Side-chain mutations in a minibinder designed against Rhizobium quinone reductase

A protein surface that mixes nonpolar side chains with charges and exposed backbone poses a double problem: a binder must cover the greasy parts without stranding polar groups that would otherwise be bonded to water. The site considered here, formed by loops, helices and a short stretch of strand on a quinone reductase from Rhizobium, was a surface of this kind. All structures and outcomes described below were computed predictions, and none was measured at the bench.

Target sequence: MTDTISIAVICGSLRQGSFNAAIAREFSTLAPTGISFRPLDGMERIPHYNADVQSEGFPAIVLDWADIIRSSDAVVFVTPEYNYSIPGVLKNALDWLSRLSPAPFSGKPVAIQTASVGMLGGARAQYHLRQVLLYLDACVLNKPEIMIPDAAGKISAQGELTDETTRRLIAEQLAALQGLIQRVGAS

Starting binder, 67 residues: GDELVELVEEFLDDLSEDDDYEEVRKVMKIYHKKLANENGQIDIGSLTPQELDIVDRIDRRIEKEQV

Backbone model:
Amino acid sequence: MTDTISIAVICGSLRQGSFNAAIAREFSTLAPTGISFRPLDGMERIPHYNADVQSEGFPAIVLDWADIIRSSDAVVFVTPEYNYSIPGVLKNALDWLSRLSPAPFSGKPVAIQTASVGMLGGARAQYHLRQVLLYLDACVLNKPEIMIPDAAGKISAQGELTDETTRRLIAEQLAALQGLIQRVGAS
Amino acid sequence: GDELVELVEEFLDDLSEDDDYEEVRKVMKIYHKKLANENGQIDIGSLTPQELDIVDRIDRRIEKEQV
Repeated sequence: MTDTISIAVICGSLRQGSFNAAIAREFSTLAPTGISFRPLDGMERIPHYNADVQSEGFPAIVLDWADIIRSSDAVVFVTPEYNYSIPGVLKNALDWLSRLSPAPFSGKPVAIQTASVGMLGGARAQYHLRQVLLYLDACVLNKPEIMIPDAAGKISAQGELTDETTRRLIAEQLAALQGLIQRVGAS
Repeated sequence: GDELVELVEEFLDDLSEDDDYEEVRKVMKIYHKKLANENGQIDIGSLTPQELDIVDRIDRRIEKEQV
């Protein structure tokens, strides 16, 4: 029997050089031992949600994402803030996933991280995402909150997260998420 | 204290569209230190309306210049 925990990672940014993608790449180093991370790819290929399309069948990429989420012990979101909210492509992915049965996020442990170039570190986007995840019936970790301000000053030219306080906080959240996984699994 | 808030507001009031992004970024870092907790994060719910306005003015300028 394996003790390996599997965590799906959803990055809300599509652009190359994304600060949020750089943060996600650090998880394997910062997490407790026995955790593996699986990035979900291809968000840009998910068509706009459309009930007419759904009536003819779910896109294969949505079904692939759902299978990974269902088989994972938890999900971590790492997303920028666009216009005080989450990116439209991320919301669209969640709109599709919300239509599936069995519900991929229902009872699922989730952690949220945001990074921005501004002072609030994407705090408004986090609260919007928490409201979406409430509807999806996810089990969202409350503390610690990870809002990473001044992301441009914390990511090196080589794409590495250099800020020690941020690294420590992420490590704390991933350990707390491991604890939440264990509590949910102990039932 | 109050002196830093007044200084930052005067800087923002005097800004033009062409002001140097790096100068705004320096002001951002200084004001962030005033507001941030021991973990370098700002609790948005604890900000006064004046503090939030200043934060939003700085961030809007920073995000506008970040391409």

The binder faced the target with its second and third helices and the loop between them. Binder residues M28, Y31, H32, I42, V55, I58 and D59 surrounded target M119, while binder R25 and D56 formed salt bridges with target D150 and R124, respectively. Each mutant was made from, and compared with, the best design so far, called the template. All mutations were in the binder.

In L35I/V55A, the original L35 on helix 2 had only grazed target M119, and V55 on helix 3 had rested against target M119 and L120. The mutant ranked lower and was dropped. I35 made fuller contact with M119 and A55 kept both partners, but binder Q41 lost its hydrogen bond to the backbone of target E145 and its packing against target M147. New contacts elsewhere, with target Y84, A123 and L169, evidently did not compensate. A smaller side chain at 55 or a β-branched one at 35 may have shifted how the binder sat.

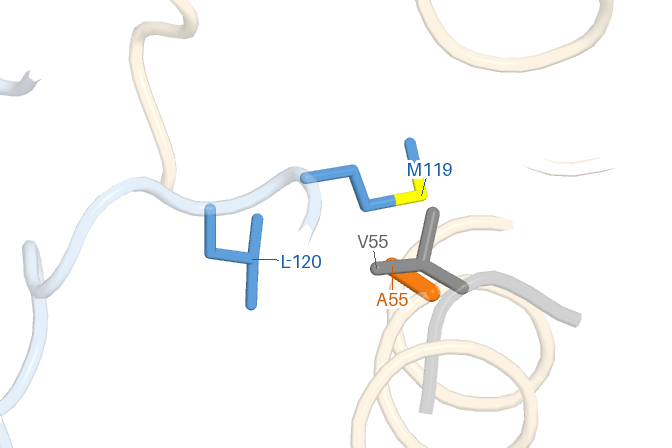
Binder V55A beside target M119 and L120, with the old side chain in gray, the new one in orange and target residues in blue. Dashes in these pictures mark polar contacts in a single prediction; a bond that most other predictions lack is treated as absent in the text.

H32F/V67Q replaced a helix 2 histidine lying against target M119 and P149, and a terminal valine with no lasting target contact. The modelled interface improved, and this mutant became the template. F32 touched the same two residues, and Q67 remained free of the target. A wholly nonpolar ring probably suited methionine and proline better than a polar imidazole did, although the two mutations were not tested apart.

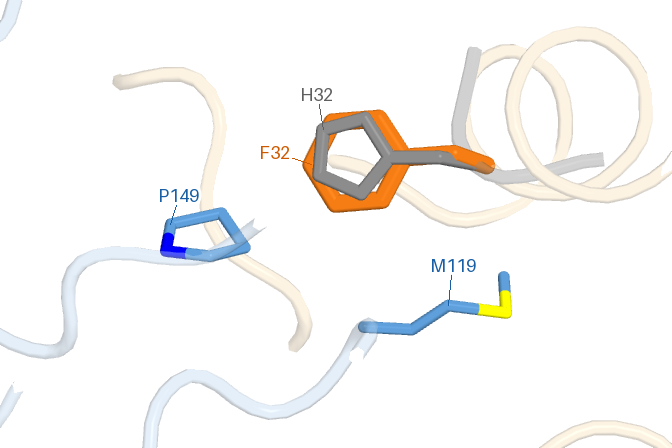
Binder H32F beside target M119 and P149.

I58M/Q66E altered two helix 3 residues, which had contacted target M119 and V117, respectively. The pair was expected to hurt and was not kept. Both new side chains retained those partners, so the contacts offered no explanation. Methionine's greater flexibility, or a charge placed beside a valine, could have carried a cost.

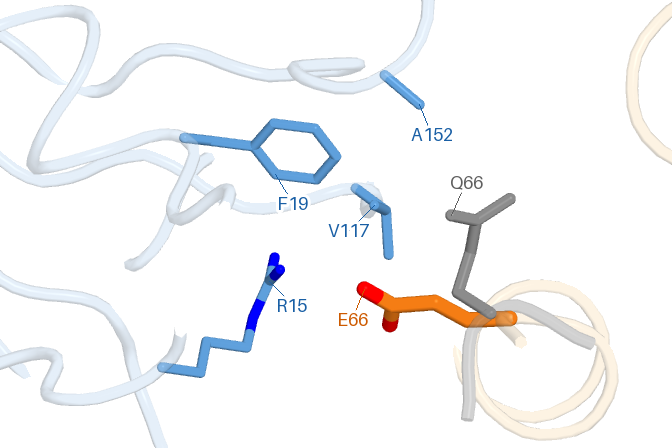
Binder Q66E with target R15, F19, V117 and A152.

R25H/L47Y changed the helix 2 arginine paired with target D150 and a loop leucine that brushed target L120. This mutant ranked far below the template. Neither H25 nor Y47 held a steady contact with the target. Histidine is shorter than arginine and mostly uncharged, which would account for the missing salt bridge, but the drop could also have come from fitting a bulky tyrosine into the loop.

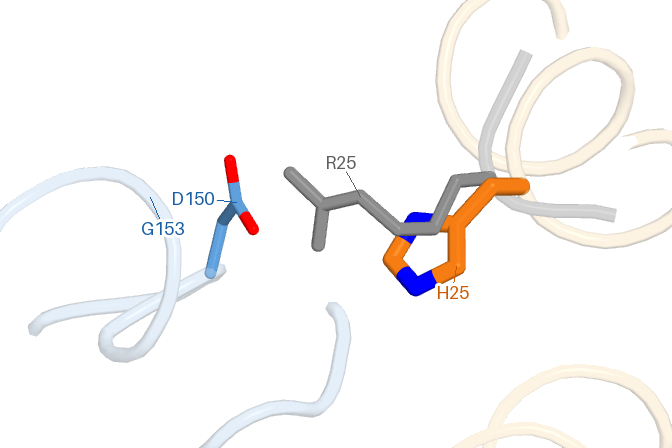
Binder R25H with target D150 and G153.

In I44K/L52R, the loop residue I44 had nestled against target L120 and R124, and L52 on helix 3 had lightly touched the same pair. The modelled interface deteriorated sharply, and the binder could no longer be placed with confidence. There were thus no reliable new contacts to examine, but two positive charges next to a target arginine and leucine would plausibly bring repulsion and remove nonpolar cover.

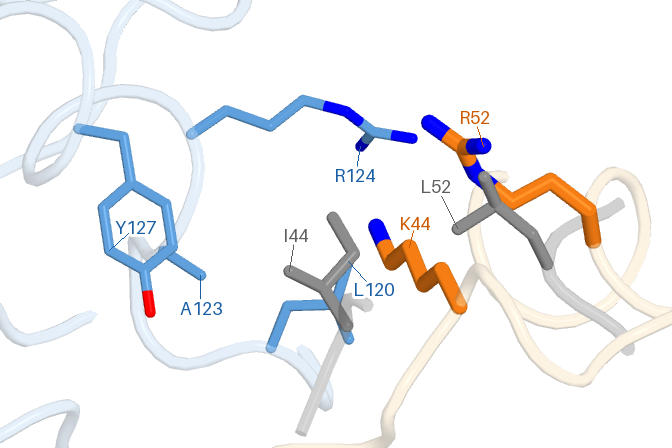
Binder I44K/L52R, laid onto the template's pose, with target L120, A123, R124 and Y127.

R25S/Y31F, both on helix 2, replaced the arginine bridging to target D150 and a tyrosine lying on target M119. The ranking was essentially unchanged, and the template was retained. S25 had no stable partner, while F31 still met M119. Unless the two effects cancelled, neither the salt bridge nor the tyrosine hydroxyl mattered much. Loss of that bridge alone was therefore an unlikely explanation for R25H/L47Y.

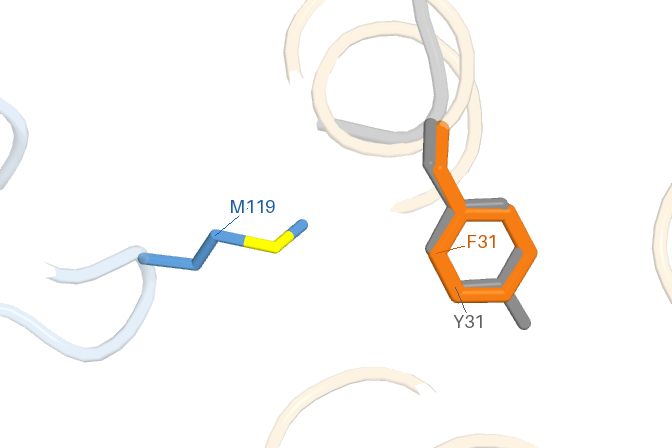
Binder Y31F beside target M119.

M28Y/Q66Y put tyrosines in place of a helix 2 methionine touching target M119 and D150 and a helix 3 glutamine touching target V117. The mutant ranked higher, and both mutations were carried forward. Y28 lay against target G118, M119 and D150 and hydrogen-bonded to the backbone of V117, G118 and D150. Y66 kept the V117 contact and also reached target A152. Tyrosine seemed well matched to position 28, where its ring could cover the target loops while its hydroxyl satisfied their backbone, though Y66 may have shared in the gain.

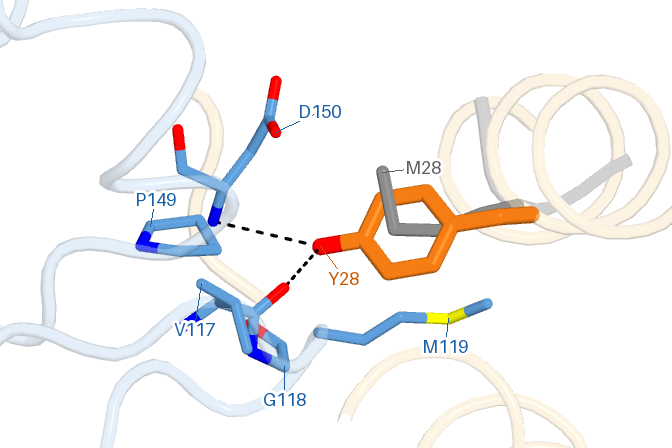
Binder M28Y with target V117, G118, M119, P149 and D150.

Y28V/D56P exchanged that backbone-bonded tyrosine along with the helix 3 aspartate paired with target R124. Together these mutations were expected to hurt severely, and no trustworthy arrangement of the complex emerged. Valine could offer neither the reach nor the hydroxyl of tyrosine, and proline, besides removing the charge, probably disturbed the helix. Either could have been responsible.

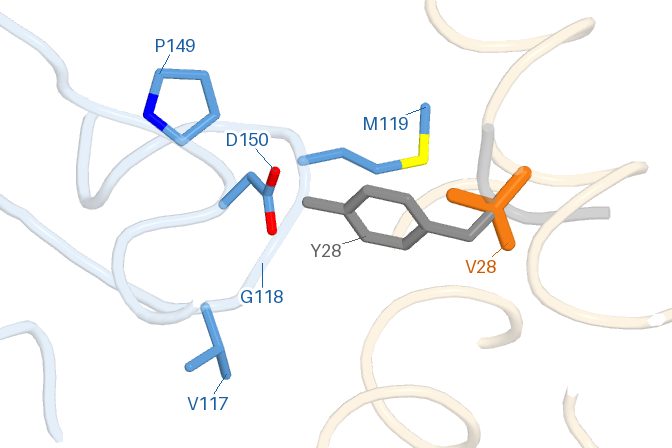
Binder Y28V with target V117, G118, M119, P149 and D150.

Y28M/Q41I returned methionine to the position facing the target's V117–M119 loop and replaced the loop glutamine that bonded to the backbone of target E145 and M147. The modelled interface deteriorated. M28 contacted target M119 and D150 without hydrogen bonds, and I41 only skimmed E145 and M147. Binder N39 also lost a hydrogen bond to target R168, and binder I44 its contact with target A123. Both mutations removed partners for the target backbone, which was the likely cost.

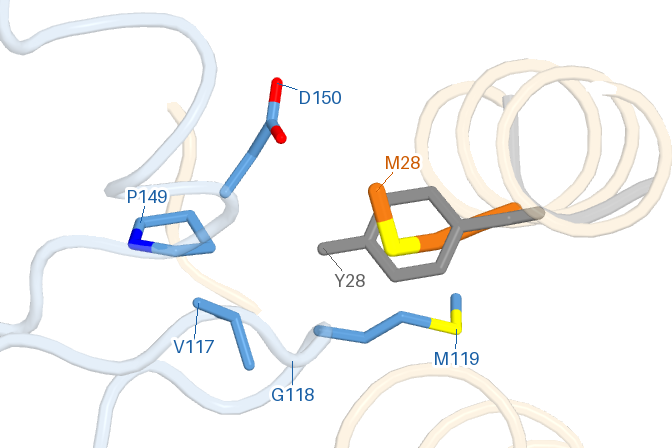
Binder Y28M with target V117, G118, M119, P149 and D150.

L52Y/R60V involved two helix 3 residues at the margin of the interface, L52 just reaching target L120 and R124, and R60 just reaching target Y84. The mutant ranked lower than the template. Y52 lay against R124 and hydrogen-bonded to it, V60 had no steady partner, and binder D56 gained a hydrogen bond to Y84. These contacts did not explain the decline, and they showed that added interactions need not raise a design's rank.

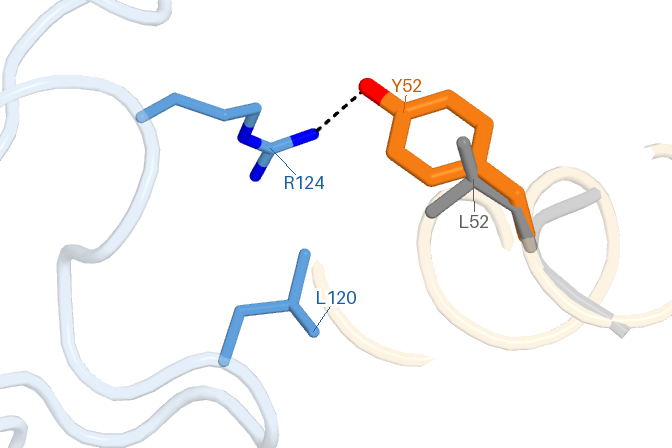
Binder L52Y beside target L120 and R124.

L52Q/I58W changed the same leucine near target L120 and R124, together with the isoleucine resting on target M119. A large deterioration of the modelled interface followed. Q52 grazed L120, W58 still met M119, and binder D59 gained a salt bridge with R124. However, binder Y28 lost its hydrogen bonds to target V117 and G118 and its packing against G118. The bulky indole may have pushed the binder out of register around M119, although a contribution from Q52 could not be excluded.

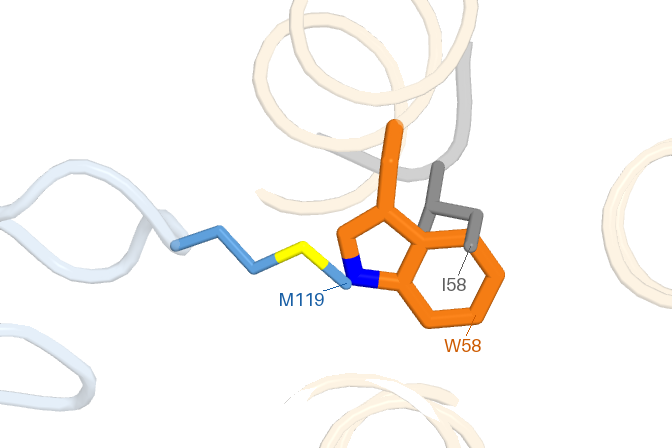
Binder I58W beside target M119.

Y28K/E65Y replaced the tyrosine bonded to target V117, G118 and D150, and a helix 3 glutamate with no regular target contact. This combination was expected to hurt. K28 kept a hydrogen bond to the V117 backbone, touched target M119 and formed a salt bridge with D150, while binder R25 lost its own bridge to that residue. Y65 found no partner. The lysine thus appeared to take over an existing charge pair at the price of the contacts with G118.

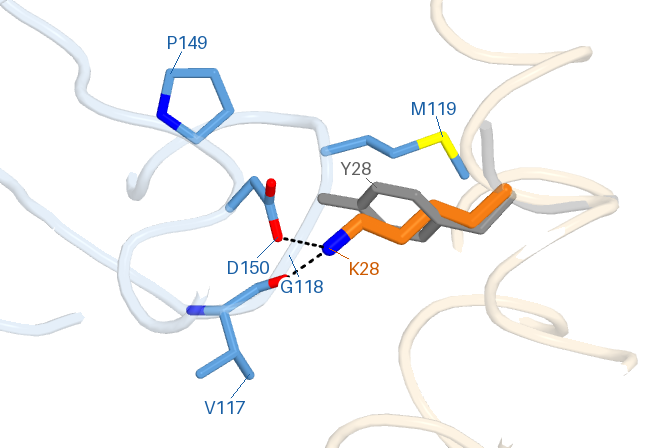
Binder Y28K with target V117, G118, M119, P149 and D150.

V8I/G45F altered a helix 1 valine and a loop glycine, neither of which had steadily touched the target. The modelled interface improved, and the mutant was adopted as the template. F45 settled against target Y127, while I8 stayed out of the interface. The new aromatic contact was the more evident explanation, but I8 might also have helped the binder's own packing.

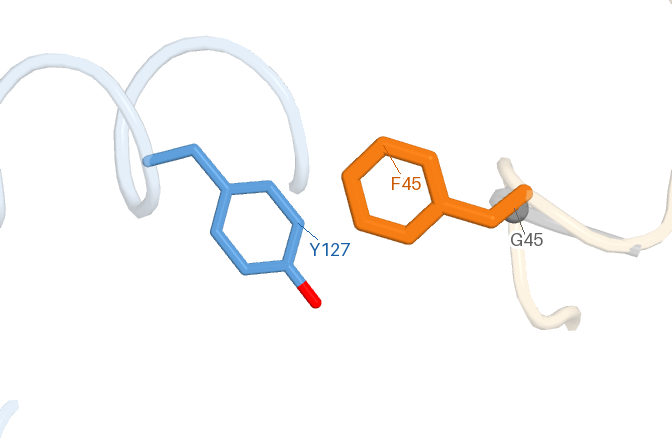
Binder G45F beside target Y127.

S16G/D43N changed two loop residues that lacked persistent target contacts. The mutant ranked about level with the template and was not carried forward. Neither new residue engaged the target, consistent with these positions contributing little to the interface.

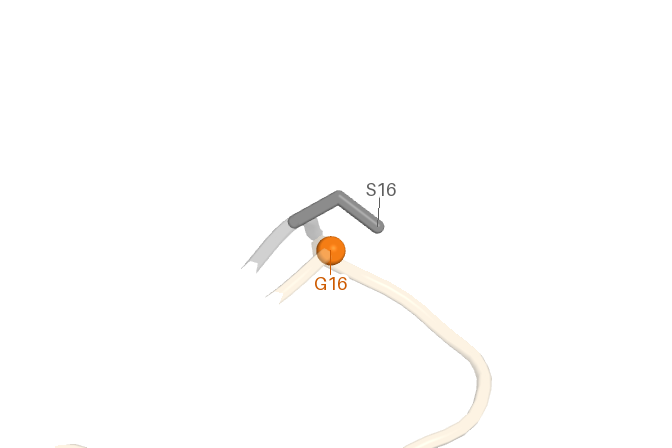
Binder S16G, with no target residue close enough to be drawn.

In V55F/D59L, both on helix 3, the valine had contacted target M119 and L120, and the aspartate had lain against target G118 and M119 while hydrogen-bonding to the M119 backbone. The mutant ranked far lower, and its position on the target was too uncertain to assign contacts. Phenylalanine may have overfilled the space at 55, and leucine could not have replaced the aspartate's hydrogen bond.

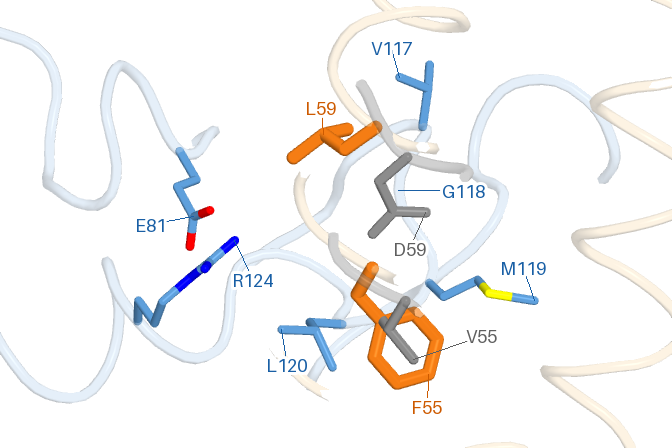
Binder V55F/D59L with target E81, V117, G118, M119, L120 and R124.

Y28L/L52I substituted the tyrosine spanning target V117, G118, M119 and D150, and the leucine bordering target L120 and R124. The pair was expected to hurt greatly. L28 contacted only M119, I52 just reached R124, and binder D56 gained a hydrogen bond to target Y84. Loss of the tyrosine's backbone bonds was again a plausible cause. However, every mutant altered at 52 had also ranked lower, so the leucine may have mattered more than its light contacts suggested.

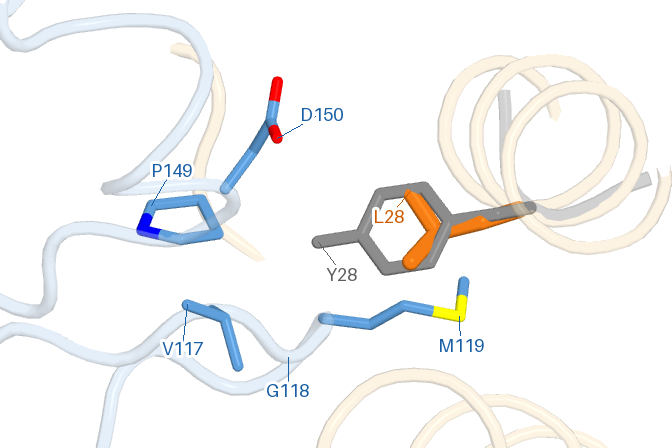
Binder Y28L with target V117, G118, M119, P149 and D150.

The best design overall was V8I/M28Y/H32F/G45F/Q66Y/V67Q. It ranked far higher than the starting binder, and its interface was predicted with confidence.

Final sequence: GDELVELIEEFLDDLSEDDDYEEVRKVYKIYFKKLANENGQIDIFSLTPQELDIVDRIDRRIEKEYQ

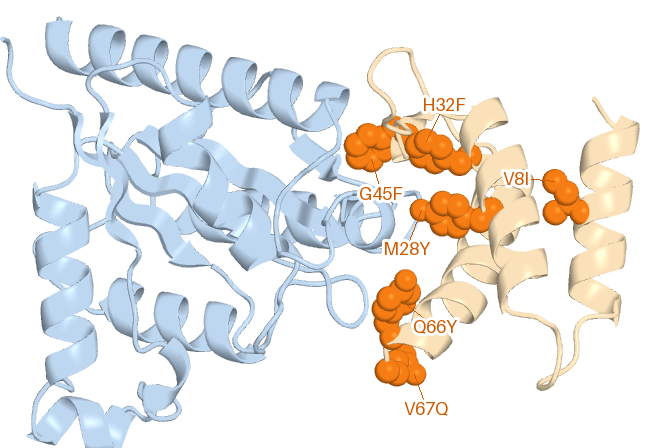
The final complex, with the target in pale blue, the binder in pale orange and side chains that differ from the start as orange spheres.

Taken together, the predictions favored a snug, largely nonpolar enclosure for target M119 and L120, built from binder Y31, F32, I42, I44, V55 and I58. They also favored polar partners for the target backbone: tyrosine at binder position 28 for V117, G118 and D150, glutamine at 41 for E145 and M147, and aspartate at 59 for M119. At the edges, the preferred design set the aromatic F45 against target Y127, and I62 and Y66 against target V117. Binder D56, N39 and R25 met the target's charged R124, R168 and D150, respectively, although the R25 bridge appeared dispensable.

Because mutations came in pairs, the role of each position remained an inference. With that caution, the predictions argued against replacing the backbone-bonding side chains with nonpolar ones, placing positive charges near target R124, putting large aromatics at binder positions 55 or 58, introducing proline at 56, or exchanging the leucines at 47 and 52.